# Reading a nanobody interface on a YncE family protein

The target is a YncE family protein from Priestia megaterium, possibly a single domain of it. The nanobody covers a surface of strands and connecting loops, where isoleucine and valine mingle with small polar residues. All structures here are models, and the effects on binding are predicted from them rather than measured.

Target: SVIDGLTNTVISTISVETYPTDIGINSATNRIYISNRGSNTVSVIDAITNTVMAIIPVGNQPTGIEVNSSNNQIYVTHEVENTISVIDGLTNIVVATVPVTSPMANIDEDLSLE

Starting nanobody: QVQLVESGGGLVQPGGSLRLSCAASGITGDWIFMGWYRQAPGKQRELVARSFSNGSTAYADSVKGRFTISRDNDKSTVYLQMNSLKPEDTAVYYCNILEIFRSTGELTDSWGQGTQVTVSS

Folding the sequences together gives this model.
Amino acid sequence: SVIDGLTNTVISTISVETYPTDIGINSATNRIYISNRGSNTVSVIDAITNTVMAIIPVGNQPTGIEVNSSNNQIYVTHEVENTISVIDGLTNIVVATVPVTSPMANIDEDLSLE
Amino acid sequence: QVQLVESGGGLVQPGGSLRLSCAASGITGDWIFMGWYRQAPGKQRELVARSFSNGSTAYADSVKGRFTISRDNDKSTVYLQMNSLKPEDTAVYYCNILEIFRSTGELTDSWGQGTQVTVSS
């Protein structure tokens, strides 16, 4: 190889919201979810185009994100409030907010909307 | 700033194998994915394979079962093992990384220079 160790790496910057804290990934949909504790939002990134496709208002100070790829739901923890917002990954809308203090397995059982 | 150096491309006969490597240095954010895209002459750049920070992977339908993406233990190098190569796989293969910088609220989308893969008899 003739590569001299100096690269012409091309870099672009994409802004999200303030104080991003956690990242959730749905690889089946190529979507990335970023909790923005500073702006009380979740950014949705289209990982095919590397663009912000949605900014979802959620409750106060979102911190943790978990993605259930089998039902395409996103769970956002609000640790100060001890609540979880449930986002429908198809519509990018908060469909429920529930009180929780439990591990993720309990969250799935507690967040059944049916 | 991240620097990406691809290697491992070359000329191979149909049915052959190649292993591409991408050495990443200068990663200062939290990476979200590392992966490979390719671009054949006259075509748009397309996703080949991607390894996400949560351990999941994604592959283009045209390469499933033939290509495998992997990383070394320190996650500074990503590999693409390409088996059962076809002439349709001829392209420049680009390493790509997405990082998040929590202090600034920014993502950076970084691309290497590419390495040529040619599959011909």

Numbering runs sequentially along each chain, without antibody conventions. Swaps are always in the binder, and each candidate is compared with the baseline, the best design so far.

## N54V + L107H

What do valine in CDR2 and histidine in CDR3 do together?

Result: Computed binding goes down sharply. Binder Asn54 rested on target Ile25, while Leu107 lay among target Ile14, Val16, Ile34 and Ile45. The candidate finds no reliable placement. Polar histidine may suit that greasy cluster poorly, but either swap could be responsible.

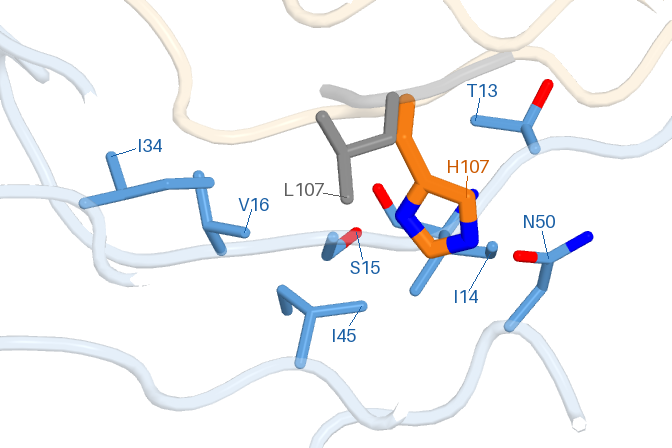
L107H laid onto the earlier pose near target Ile14, Val16, Ile34 and Ile45, with the old side chain gray, the new orange and the target blue. The close-ups each come from a single predicted structure, whose polar contacts are dashed; the text counts only contacts that most of the models share.

## F33Y + D109M

What if CDR1 gains a hydroxyl while CDR3 loses a charge?

Result: The modelled interface improves, and both swaps enter the baseline. Binder Tyr33 keeps phenylalanine's contact with target Ile32, loses Ala47 and hydrogen-bonds to Asn50. Binder Met109 gives up aspartate's hydrogen bond to that asparagine but still leans against it and keeps the backbone bond to target Ser12. Asn50 thus changes partners; the credit cannot be divided.

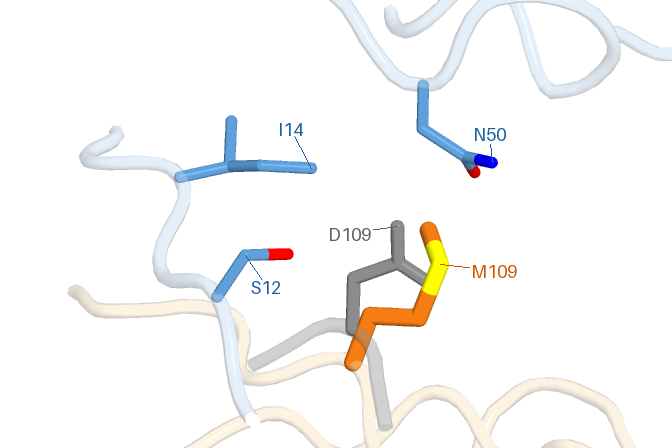
D109M beside target Ser12, Ile14 and Asn50.

## S56L

Can leucine stand in for a CDR2 serine?

Result: Predicted binding is greatly reduced. Binder Ser56 hydrogen-bonds to target Ser27, whereas leucine merely presses against it. This loop residue seems to prefer a small polar partner.

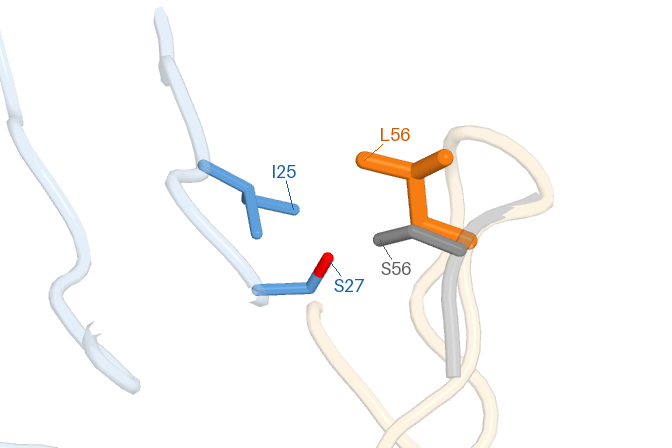
S56L near target Ile25 and Ser27.

## G105A

How much does an added methyl group matter in CDR3?

Result: The swap is predicted to strengthen binding greatly and is carried forward. Binder Ala105 retains glycine's backbone hydrogen bond with target Val16 and adds nonpolar contact with Val16 and Pro20. Binder Arg102 now reaches Pro20 too. The methyl probably fills spare room against this target loop.

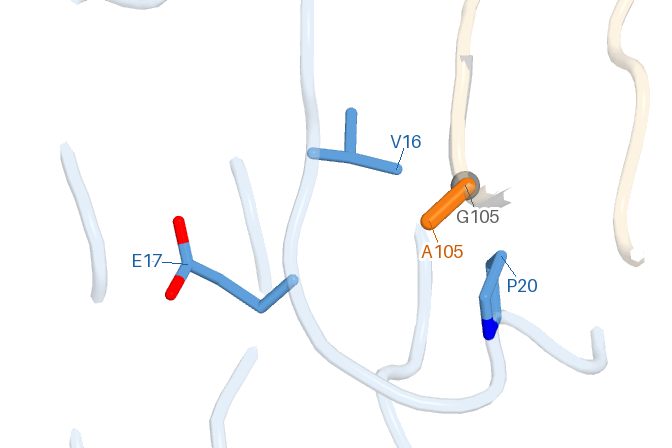
G105A beside target Val16, Glu17 and Pro20.

## I32D

How does an acid fare in place of CDR1's isoleucine?

Result: It is predicted to be strongly deleterious. Binder Ile32 nestles against target Ile23 and Ile32; aspartate reaches only Ile23. Hydrogen bonds from binder Tyr33 to target Asn50 and from binder Arg50 to the target Ala47 backbone also disappear. A charge on this hydrophobic patch likely unsettles its neighbours.

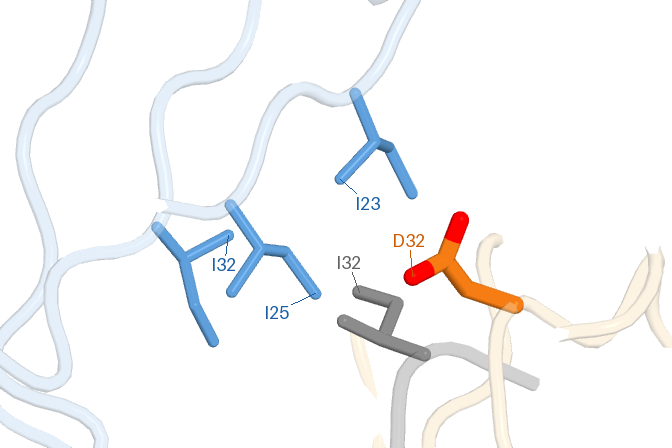
I32D near target Ile23, Ile25 and Ile32.

## E106T + L107V

What happens when adjacent CDR3 residues become shorter and beta-branched?

Result: Computed binding goes down. Binder Thr106 settles against target Thr13, which glutamate only grazed. Binder Val107 keeps the backbone bond to target Ile14 and touches Ile14 and Ile45, but misses Val16 and Ile34. Leucine's longer reach plausibly matters, although this pair cannot prove it.

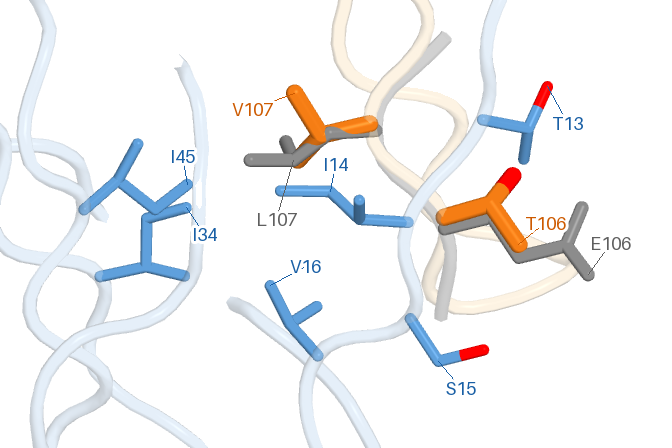
E106T + L107V with target Thr13, Ile14, Val16, Ile34 and Ile45.

## I32N + I100L

What follows from an amide in CDR1 and an isoleucine-to-leucine exchange in CDR3?

Result: The modelled interface deteriorates badly. Binder Asn32 holds no lasting contact, the nanobody shifts, and its Tyr33 leaves target Ile32 and Asn50. Binder Leu100 keeps isoleucine's partners, target Pro20, Ile23 and Ile34, and adds Thr21 and Asp22. Given the aspartate result, polarity at position 32 is the likelier cause.

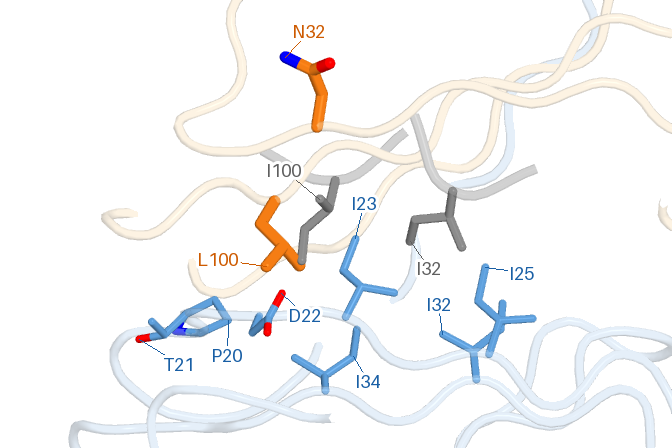
I32N + I100L near target Pro20, Ile23, Ile32 and Ile34.

## S56L + R102A

How does leucine at 56 behave alongside a trimmed CDR3 arginine?

Result: Predicted binding is much reduced. The candidate has no dependable docking arrangement. In the baseline, binder Arg102 lies on target Pro20 and hydrogen-bonds to the Thr21 backbone, which alanine's side chain cannot do. S56L is already costly alone, so alanine's share is unknown.

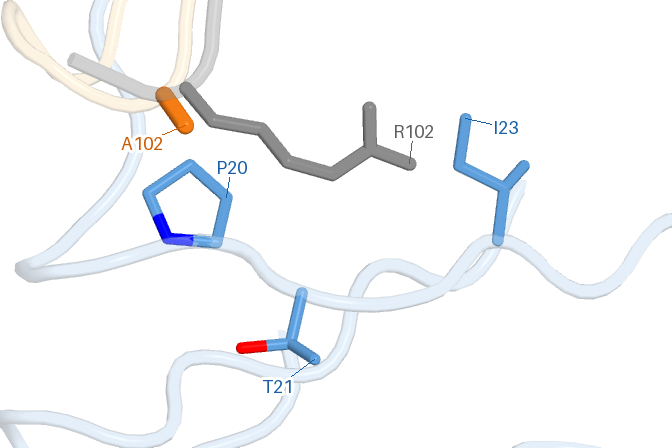
R102A near target Pro20, Thr21 and Ile23.

## L107K

Can a long, positively charged side chain serve at CDR3 position 107?

Result: Lysine is predicted to weaken binding severely. The nanobody docks differently, with its Lys107 forming a salt bridge to target Glu66 and touching Tyr75. Leucine's hydrophobic contacts and backbone bond to target Ile14 are gone, suggesting that the original site cannot accommodate the charge.

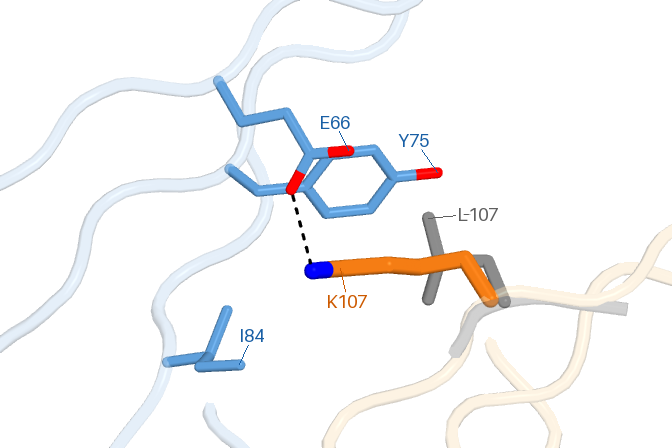
L107K, with the old binder laid onto the new pose, near target Glu66, Tyr75 and Ile84.

## A58N

What does an amide bring in place of a CDR2 alanine?

Result: Predicted binding is essentially unchanged, so the baseline stands. Binder Ala58 only brushes target Ser27 and Asn30, while asparagine hydrogen-bonds to the Ser27 backbone. A bond at the rim may merely replace one with water.

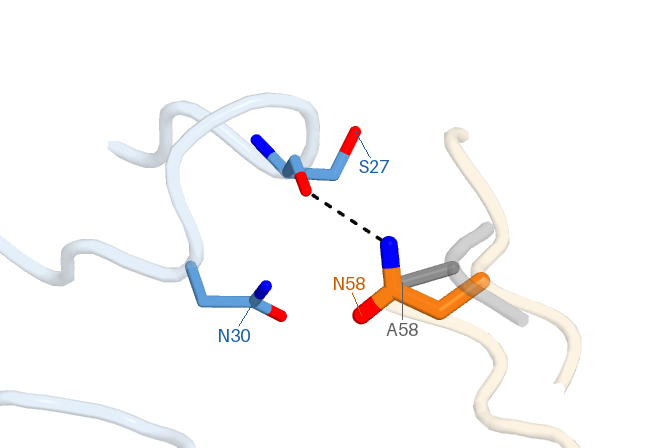
A58N beside target Ser27 and Asn30.

## E106Y + S110T

How do an extra ring and an extra methyl affect CDR3?

Result: The pair is predicted to be neutral and is not kept. Binder Tyr106, like glutamate, only skims the target from Thr13 to Val16. Binder Thr110 meets target Thr9 and Ile11 more closely than serine does, to no evident benefit.

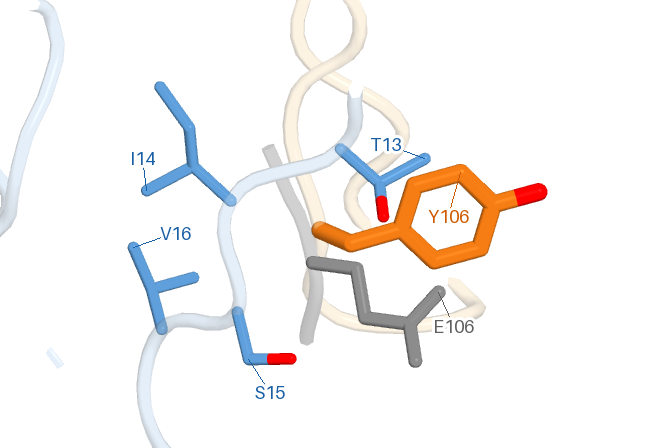
E106Y alongside target Thr13, Ile14, Ser15 and Val16.

## Y33F + A105G

What if these CDR1 and CDR3 positions revert to their starting residues?

Result: Computed binding goes down steeply. Binder Phe33 still touches target Ile32 but cannot hydrogen-bond to Asn50. Binder Gly105 keeps its backbone bond yet loses the packing against target Val16 and Pro20, and binder Arg102 slips off Pro20. This agrees with alanine's earlier gain, leaving the hydroxyl's contribution unresolved.

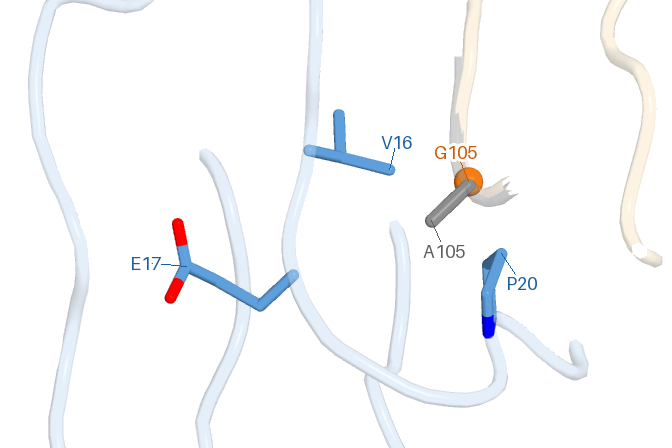
A105G near target Val16, Glu17 and Pro20.

## F52Y + N54D

What comes of giving CDR2 a hydroxyl and a negative charge?

Result: Predicted binding is improved, making this candidate the baseline. Binder Tyr52 keeps phenylalanine's contacts with target Ile25 and Ser27, reaches Ile32 and hydrogen-bonds to Asn30. Binder Asp54 rests on target Ile25 as asparagine did. The new contacts point to tyrosine, but neither swap is tested alone.

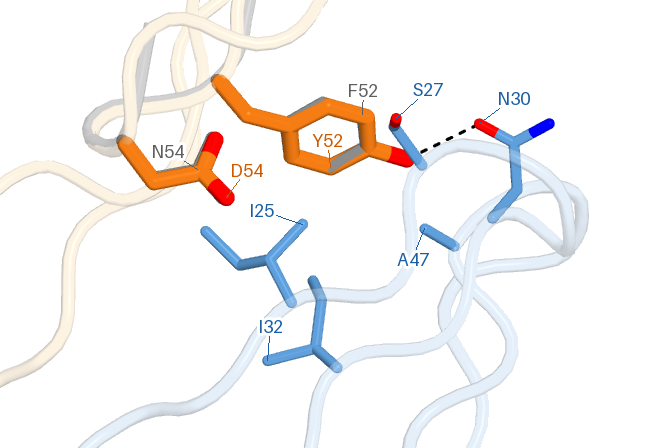
F52Y + N54D with target Ile25, Ser27, Asn30 and Ile32.

## Y52L

Can an aliphatic side chain replace that CDR2 ring?

Result: The modelled interface deteriorates markedly. Binder Leu52 loses all of tyrosine's contacts and only grazes target Ile23. The nanobody shifts, pulling its Ile32 and Tyr33 away from target Ile32. The broad ring probably helps seat CDR1 as well as CDR2.

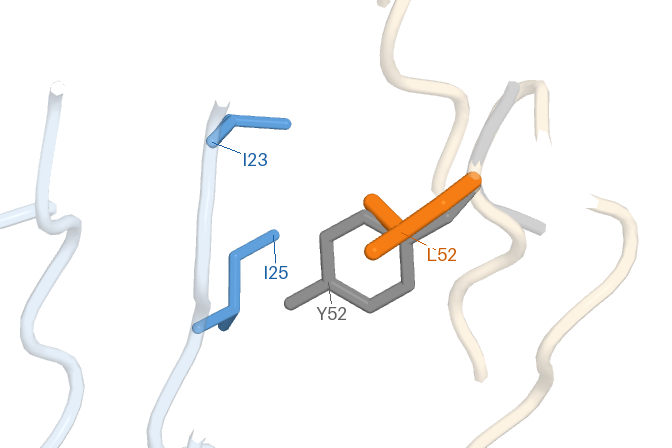
Y52L, with the old binder laid onto the new pose, near target Ile23 and Ile25.

## R102P + M109E

How does CDR3 respond to a proline and a glutamate?

Result: The combination is predicted to be highly deleterious. Binder Pro102 loses arginine's bond to the target Thr21 backbone and scarcely reaches Pro20. Binder Glu109 keeps the backbone bond to target Ser12 and trades methionine's packing against Asn50 for a hydrogen bond. Lost reach, a constrained loop or the new charge could each be responsible.

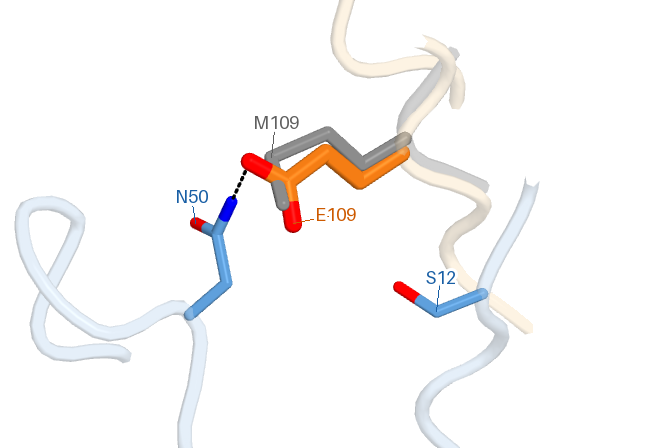
M109E beside target Ser12 and Asn50.

## A58G + R102W

What about glycine in CDR2 with tryptophan in CDR3?

Result: Computed binding stays about level, and the baseline is retained. Binder Gly58 loses alanine's faint contacts. Binder Trp102 lacks arginine's hydrogen bond but spreads across target Pro20, Thr21, Asp22 and Ile23, while binder Ile100 loses Pro20 and Ala105 loses its packing against Val16. Gains and losses may cancel.

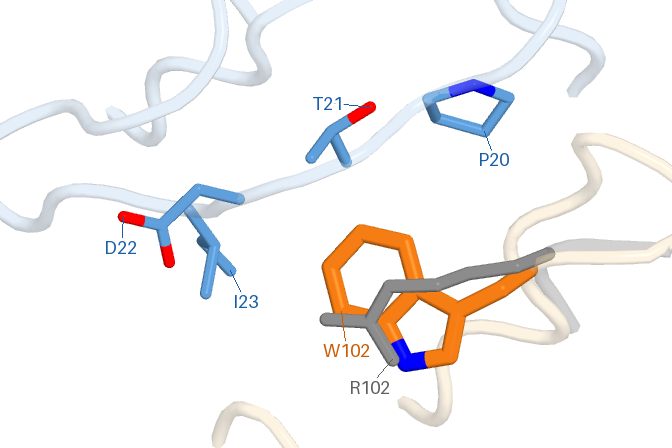
R102W near target Pro20, Thr21, Asp22 and Ile23.

## What this target wants

The best design carries F33Y + F52Y + N54D + G105A + D109M. Its interface is confidently modelled, and its predicted binding is greatly improved over the start.

Final nanobody: QVQLVESGGGLVQPGGSLRLSCAASGITGDWIYMGWYRQAPGKQRELVARSYSDGSTAYADSVKGRFTISRDNDKSTVYLQMNSLKPEDTAVYYCNILEIFRSTAELTMSWGQGTQVTVSS

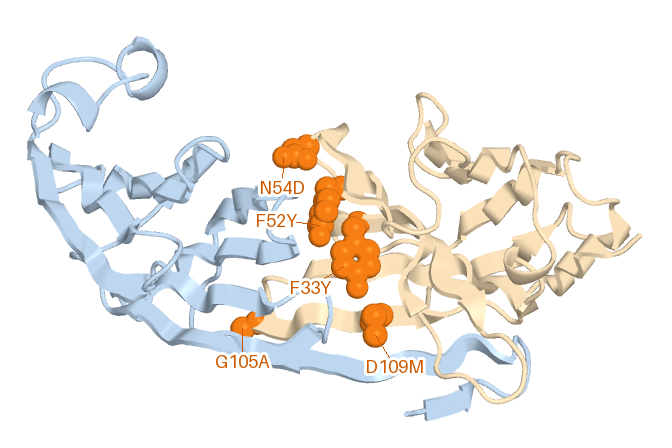
The whole final complex, target pale blue and binder pale orange, with side chains that differ from the start as orange spheres.

The predictions favor a binder that runs along the target's strand edge, with backbone hydrogen bonds from binder residues 105, 107, 109 and 111 to target Val16, Ile14, Ser12 and Val10. Nonpolar side chains complete the fit: binder Ala105 against target Val16 and Pro20, Leu107 in the cluster around Ile34 and Ile45, and isoleucines at 32 and 100 flanking target Ile23.

Toward the polar rim, they favor binder Tyr52 by target Asn30 and Ser56 by Ser27. Binder Tyr33 and Met109, both by target Asn50, are supported as a pair, and Asp54 only alongside Tyr52. Binder position 102 appears to suit a large side chain, arginine or tryptophan, while 58, 106 and 110 seem tolerant.

The models argue against charge, and probably polarity generally, at binder positions 32 and 107, leucine at 52 or 56, and glycine at 105. Shortening 102 or 107 also looks risky, though that evidence comes only from paired swaps.